# Mutating a minibinder against a Streptomyces primase/polymerase protein

The target is a DNA primase/polymerase bifunctional N-terminal domain-containing protein from Streptomyces.

Target sequence, possibly a single domain: MTTLEDRRLSLATAQWLAETDPRPANAWAEWERHGIALLPLGRRFDAIRVSAERVYAAAASDEPGVVATALRAWLDGPVIRDLRSRMSPYYVLVAPDADWDGPDERLTTGTYLGVPRPGHSTVLSRWVVLPPHPGALCDTRHLRTLLATASPLRTVGG

Starting binder: SAEEIKEALRNLKIARKNIKKRIKYLKKKLKEAGDDEEEREEIIMMLAFLYMLLAVVIKMEKELRKALKEEEEEEEEEED

The two are predicted to dock like this:
Amino acid sequence: MTTLEDRRLSLATAQWLAETDPRPANAWAEWERHGIALLPLGRRFDAIRVSAERVYAAAASDEPGVVATALRAWLDGPVIRDLRSRMSPYYVLVAPDADWDGPDERLTTGTYLGVPRPGHSTVLSRWVVLPPHPGALCDTRHLRTLLATASPLRTVGG
Amino acid sequence: SAEEIKEALRNLKIARKNIKKRIKYLKKKLKEAGDDEEEREEIIMMLAFLYMLLAVVIKMEKELRKALKEEEEEEEEEED
């Protein structure tokens, strides 16, 4: 029952993500062919691109288990990591209408993000945190808080 | 390997100390914030994150100590 429920959640999440493409079948074809779908941003979600250095500073560790656990516990929403480079960034998925005034780049309308199929692994990209249900997105306030701790000796301004 | 686990434990101890230092600093800043409601809220949220992070690091240290004991026992058996 739990395994069947996990498969249903992964399928429902993939369906929700695919619907961001004007032709959802393209996303399914790309997942089948490559394991990663290029999804347009600005419709159902945007992405905040955060450097690995800032994530590690916020987590006080570059230990993969610590980082993933901290992100899951605090953000409780979809986080993807690009595995292709030494400086692989994290992509935090947020609502398109959410406020974001942080220095990290927001990717939105006019760009695409490579999204791995939920419940699957690739060598190019992976889910660091799966959404807890279809349509779940990260709170930009929680992301700002996490990243604000990356500067441990700085004063919080009023 | 046992050496990889030992290195991870050293790094987690550094992380734990760093997190505690951040907490101490922010507790001081919270006392100093006075009536600035926005500043207090931001500091409280940062403290909430850091306490959660501290708990994660402590749990990982405990798990790695168990793994180190098991790895060192396995390595002794292989050397015989």

All structures and binding effects here are computed predictions, not measurements.

## The Trp74 surface and its surroundings

Problem 1. Binder Tyr25 rests against target Leu153, and binder Phe49 against target Ala58, Trp74, Leu146 and Thr149. What do Y25M and F49E do together?

Solution. The calculation strongly disfavors the pair, so the starting design stays. The binder adopts a different pose: Met25 has no stable partner, and Glu49 forms a salt bridge with target Arg84 but lies near the like-charged Asp82. Lost hydrophobic packing is a likely cause.

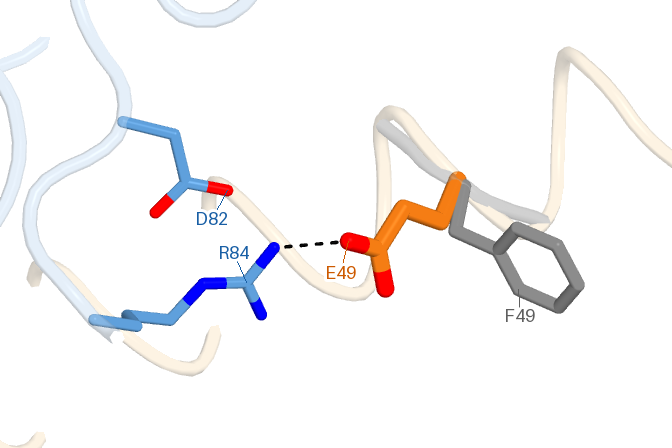
F49E near target Asp82 and Arg84, with the old binder laid onto the new pose, the old side chain gray, the new one orange and target residues blue. Throughout, dashed lines are the polar contacts of just the one model drawn; a bond that most other predictions lack is treated as absent in the text.

Problem 2. Neither Asn11 on binder helix 1 nor Leu64 on helix 2 has a lasting target contact. How do N11K and L64F fare?

Solution. The pair ranks higher and is carried forward. Lys11 grazes target Asp62, while Phe64 has no regular partner. Charge attraction may help, but these contacts hardly explain the gain.

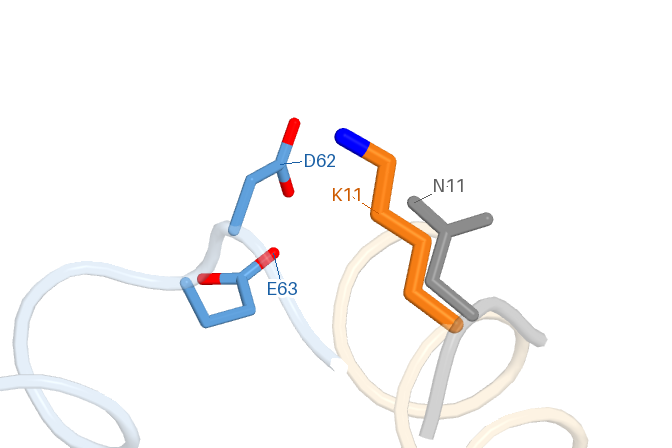
N11K with target Asp62 and Glu63.

Problem 3. Val56, on binder helix 2, lies against target Val66 and Thr69. What follows from V56S?

Solution. It ranks far below the best design so far and is dropped. Ser56 only brushes Thr69. Binder Lys11 gains a salt bridge to target Glu63, and binder Leu53 replaces Met52 against target Ala70, but this apparently cannot offset losing a nonpolar side chain at 56.

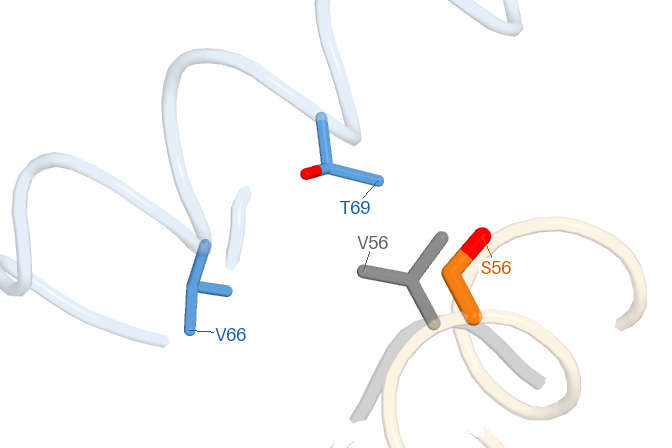
V56S with target Val66 and Thr69.

Problem 4. Binder Met52, on helix 2, spans target Ala70, Ala73 and Trp74. What does M52V do?

Solution. The ranking is essentially unchanged, and Met52 stays. The shorter valine retains only Trp74, suggesting that this residue's contacts with the alanines add little.

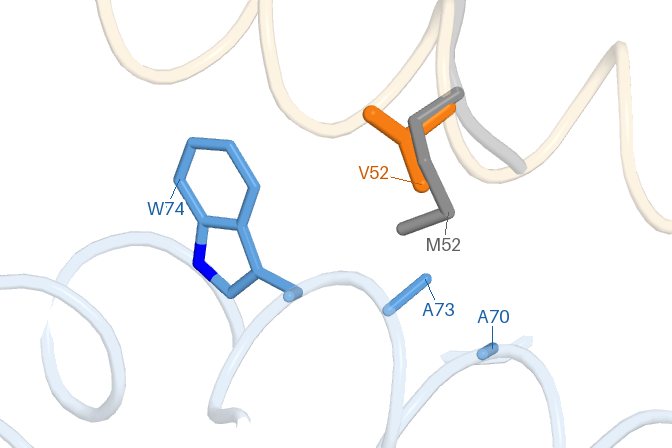
M52V with target Ala70, Ala73 and Trp74.

Problem 5. Phe49, on binder helix 2, sits among target Ala58, Trp74, Leu146 and Thr149. What happens with F49E alone?

Solution. The predicted effect is strongly negative, and Phe49 is retained. The binder cannot be placed reliably, so no new contacts can be read. Burying a carboxylate on this largely nonpolar surface is probably costly, which could also account for step 1.

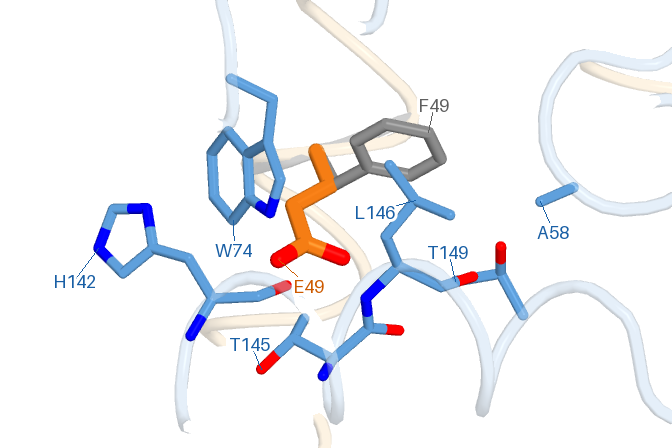
F49E laid onto the earlier design's pose, with target Ala58, Trp74, His142, Thr145, Leu146 and Thr149.

Problem 6. Binder Val56 touches target Val66 and Thr69. How does V56I compare?

Solution. It outperforms the best design so far in silico and is kept. Ile56 holds those contacts and also reaches target Ala70. Its extra carbon probably fills space that valine leaves open, while preserving a branched, nonpolar shape.

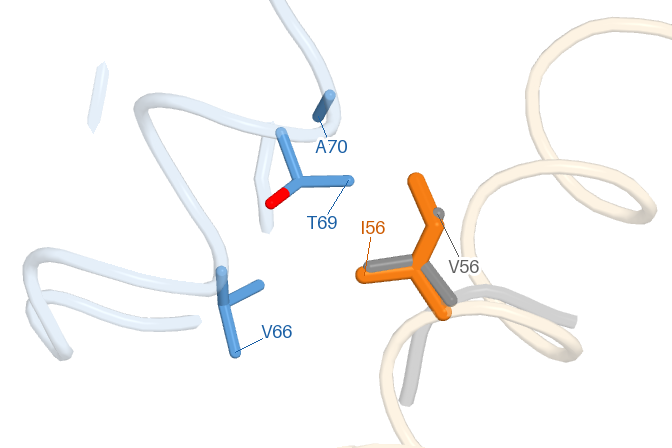
V56I with target Val66, Thr69 and Ala70.

Problem 7. Binder Phe49 meets target Ala58, Trp74, Leu146 and Thr149, while binder Met52 covers target Ala70, Ala73 and Trp74. What comes of F49Y with M52E?

Solution. The pair ranks much lower and is discarded. Tyr49 hydrogen-bonds to the Ala58 backbone and stays against Trp74 and Leu146, but Glu52 only skims Ala73 and Trp74. The pose shifts, separating binder Ile56 from target Val66 and breaking a contact that binder Phe64 has by now made with target Glu63. Charge on a nonpolar patch may be responsible, though this step cannot separate the mutations.

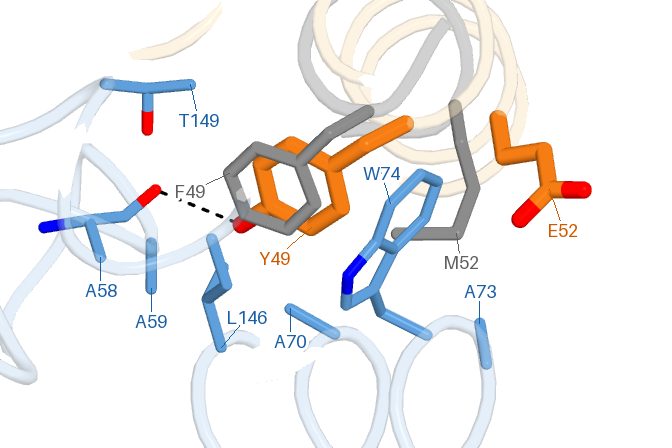
F49Y and M52E with target residues including Ala58, Ala73, Trp74 and Leu146.

## The target's Ala60 to Val66 stretch

Problem 8. Ala8, on binder helix 1, lightly touches target Glu63, and Met60, on helix 2, lies over target Gly65 and Val66. What is the effect of A8K with M60F?

Solution. The calculation favors the pair, and both mutations are carried forward. Lys8 forms a salt bridge with Glu63, and Phe60 covers the same residues as methionine. The gain could come from the charge pairing, from a flat ring fitting over glycine, or from both.

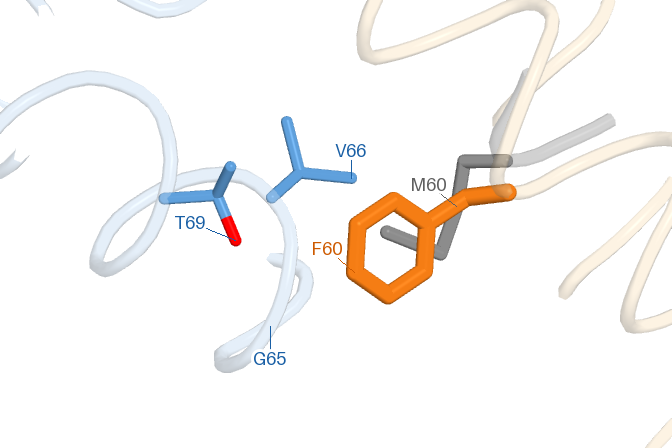
M60F with target Gly65, Val66 and Thr69.

Problem 9. On binder helix 1, Ala15 sits against target Ala60, and Lys21 has no consistent partner. How do A15S and K21R fare?

Solution. The predicted effect is neutral, and neither is kept. Ser15 hydrogen-bonds to the Ala60 backbone, while Arg21 remains unengaged. The new bond may only repay the cost of stripping water from the hydroxyl.

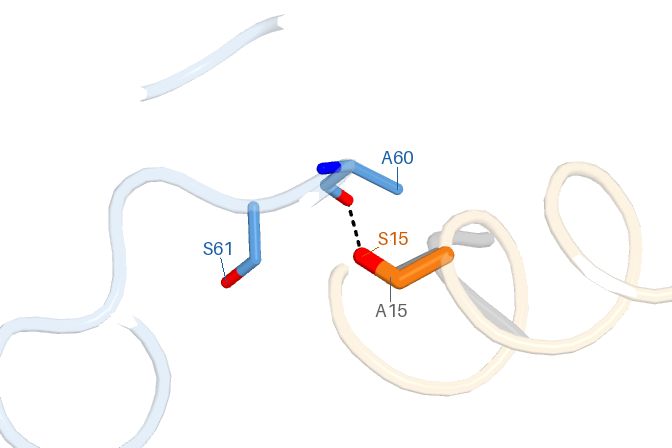
A15S with target Ala60 and Ser61.

## Around target Thr145 and Thr149

Problem 10. Leu26, on binder helix 1, makes no sustained contact with the target. What does L26Y do?

Solution. It ranks about level with the best design so far, which keeps Leu26. Tyr26 grazes target Ala148 and Thr149, while binder Met46 loses Ala148. The ring seems to trade one marginal contact for another.

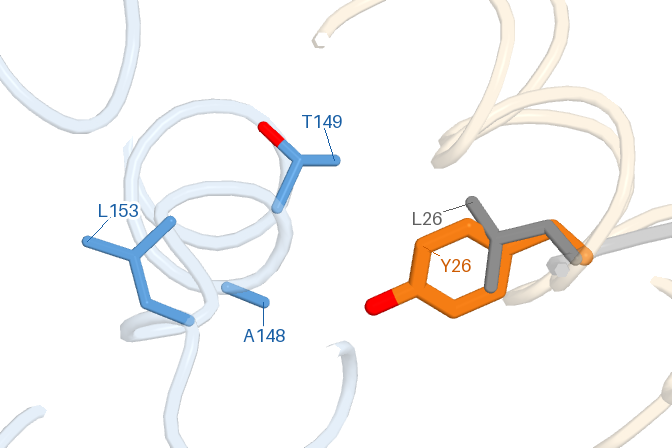
L26Y with target Ala148, Thr149 and Leu153.

Problem 11. Arg22, on binder helix 1, hydrogen-bonds to the backbone of target Ala57, Ala58 and Thr149. Binder Ile56 contacts target Val66, Thr69 and Ala70. What follows from R22A with I56K?

Solution. The variant underperforms severely in silico and is dropped. No dependable pose emerges. Alanine cannot replace arginine's side-chain hydrogen bonds, and lysine brings charge to a mostly nonpolar patch, so either mutation could be responsible.

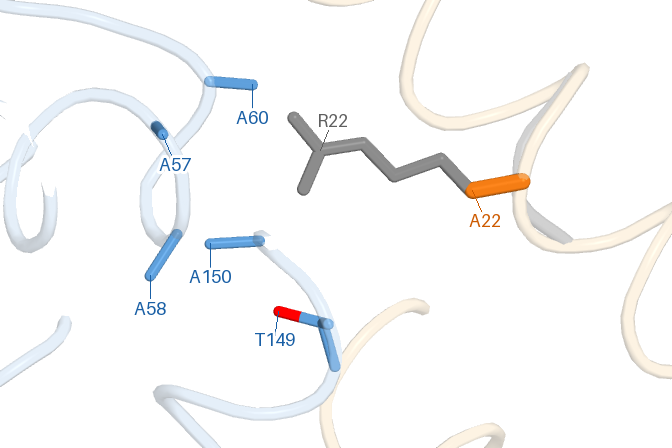
R22A laid onto the earlier design's pose, with target Ala57, Ala58, Ala60, Thr149 and Ala150.

Problem 12. Binder Lys21 lacks a regular partner, and Met45, on helix 2, leans on target Trp74 and His142. How do K21R and M45L compare?

Solution. The calculation shows no clear preference, so neither is adopted. Arg21 stays free, while Leu45 keeps Trp74 and exchanges His142 for target Arg141 and Thr145, apparently an even trade.

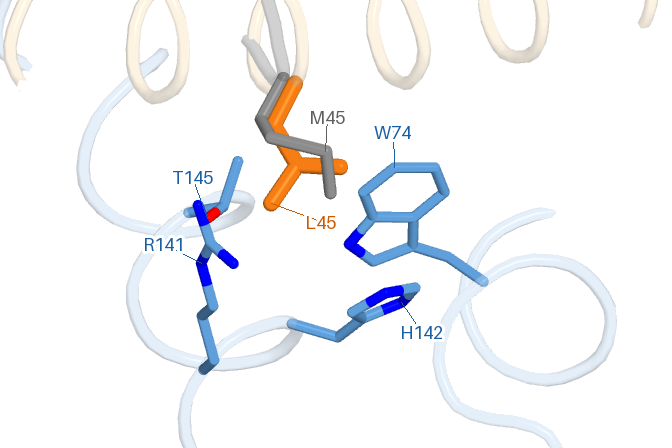
M45L with target Trp74, Arg141, His142 and Thr145.

Problem 13. With binder Met45 still against target Trp74 and His142, what does M45L do alone?

Solution. The ranking hardly moves, and Met45 stays. Leucine makes the same contacts as in step 12, suggesting that either nonpolar side chain serves and that K21R is not masking an effect there.

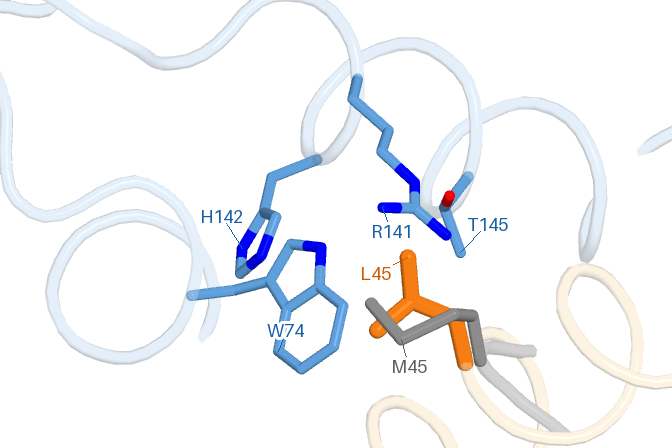
M45L alone, with target Trp74, Arg141, His142 and Thr145.

Problem 14. On binder helix 2, Leu50 touches target Thr149, and Ile56 meets target Val66, Thr69 and Ala70. What happens with L50F and I56N?

Solution. The pair is heavily disfavored by the calculation and set aside. Phe50 still meets Thr149, but Asn56 keeps only Thr69. Binder Ala15 and Ile19 lose target Ala60, and binder Met45 loses target His142, although binder Lys11, Phe49 and Leu53 gain contacts. A polar residue at 56 is the likelier cause, given step 3, but L50F is not tested alone.

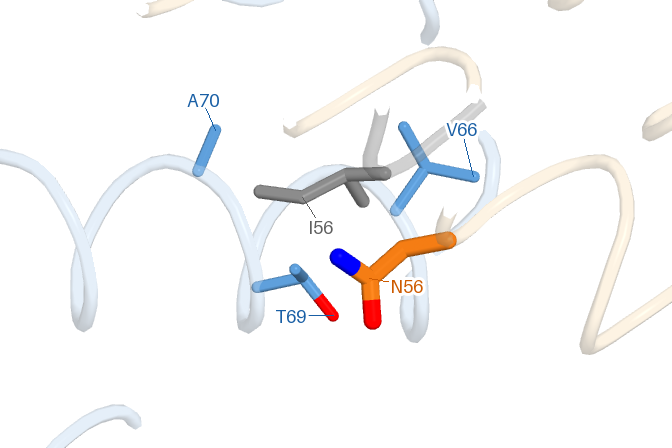
I56N with target Val66, Thr69 and Ala70.

## The target's alanine run and the interface rim

Problem 15. Binder Lys21 has no persistent contact with the target. What does K21R do alone?

Solution. Performance in silico is about the same, and Lys21 remains. Arginine finds no lasting partner either, so the swap probably just replaces one exposed positive charge with another.

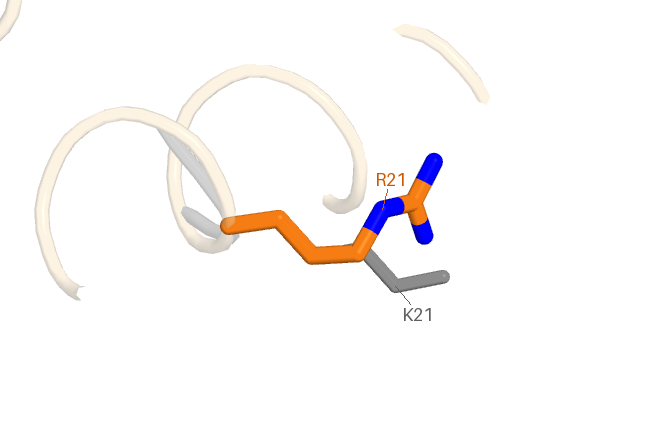
K21R, with no target residue near enough to draw.

Problem 16. On binder helix 1, Asn18 brushes target Ala60, and Lys21 is unengaged. How do N18E and K21R fare?

Solution. The predicted effect is negligible, and neither is carried forward. Glu18 brushes Ala60 too, and Arg21 just reaches target Leu153. Such glancing contacts probably leave both charges in water.

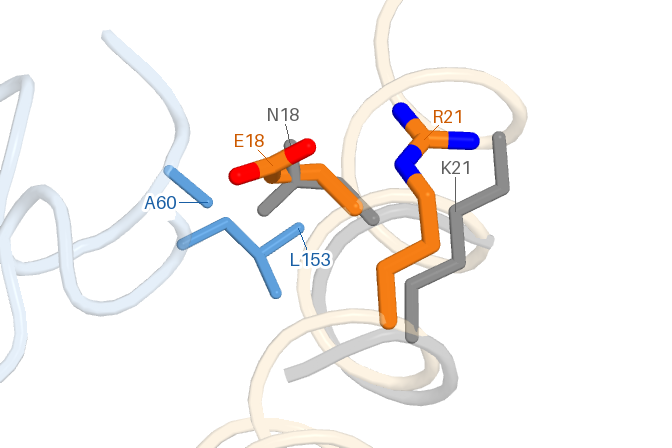
N18E and K21R with target Ala60 and Leu153.

Problem 17. Leu53, on binder helix 2, fits against target Ala59. What is the effect of L53W?

Solution. It ranks far lower and is rejected. Trp53 keeps Ala59, hydrogen-bonds to its backbone and reaches target Ala70, while binder Phe60 gains target Thr69. However, binder Ile19, Met52 and Ile56 lose target Ala60, Ala70 and Val66, respectively. The bulky indole probably makes its own contacts at the expense of the surrounding fit.

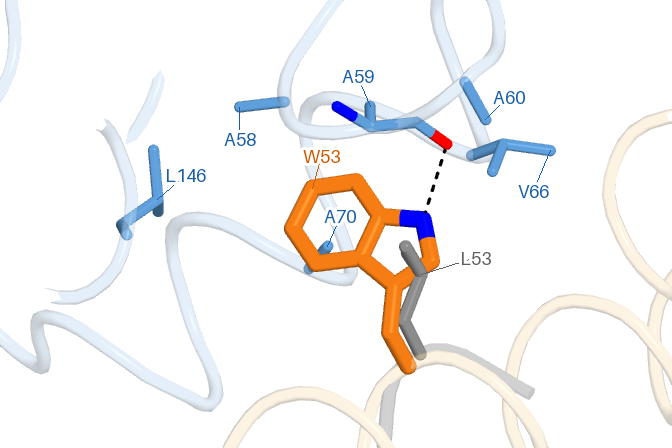
L53W with target residues including Ala59, Ala60, Val66 and Ala70.

Problem 18. Binder Phe49 nestles among target Ala58, Trp74, Leu146 and Thr149. What does F49Y do alone?

Solution. The two designs rank about equally, and Phe49 stays. Tyr49 preserves the ring's contacts and hydrogen-bonds to the Ala58 backbone, but binder Arg22 loses its bond there, so the changes may cancel. This points toward M52E as the trouble in step 7, although the background differs.

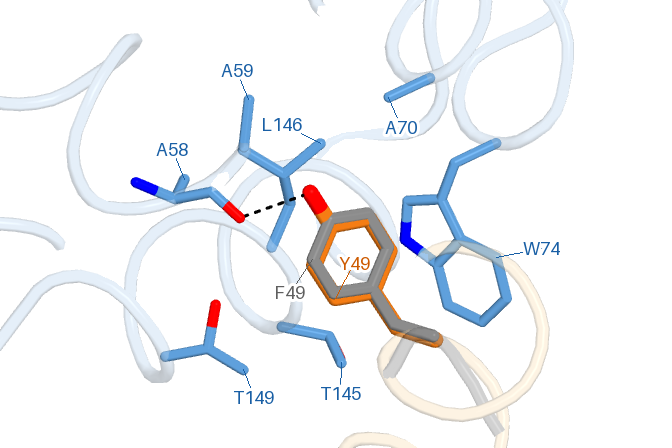
F49Y with target residues including Ala58, Trp74, Leu146 and Thr149.

## The whole interface

The best design overall comes from step 8 and carries A8K, N11K, V56I, M60F and L64F. It ranks far above the start, and its interface is predicted with confidence.

Final binder: SAEEIKEKLRKLKIARKNIKKRIKYLKKKLKEAGDDEEEREEIIMMLAFLYMLLAIVIKFEKEFRKALKEEEEEEEEEED

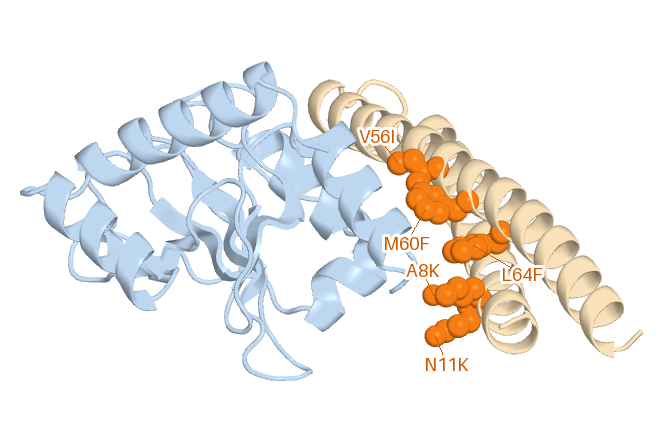
The final complex, with the target pale blue, the binder pale orange and side chains that differ from the start as orange spheres.

The predictions favor a nonpolar face on binder helix 2. Position 49 suits an aromatic ring, phenylalanine or tyrosine, against target Trp74 and Leu146. Position 56 does best with isoleucine against target Val66, Thr69 and Ala70, the only gain traced to a single mutation. Position 53 prefers leucine to tryptophan, while 45 accepts methionine or leucine and 52 methionine or valine.

Around this core, binder Arg22 hydrogen-bonds to the target backbone, though its contribution is never isolated. In the final model, binder Lys8 and Lys11 form salt bridges with target Glu63 and Asp62, respectively. Binder Phe60 covers target Gly65 and Val66, and binder Phe64 rests on target Glu63. Each lysine arrives with a phenylalanine, so the predicted gains belong to the pairs.

Mutations tried at binder positions 15, 18, 21 and 26 make little difference, and a new hydrogen bond is no guarantee of a higher rank. The predictions argue against glutamate at 49, tryptophan's bulk at 53 and serine at 56, and probably also against charge at 52 and other polar or charged side chains at 56.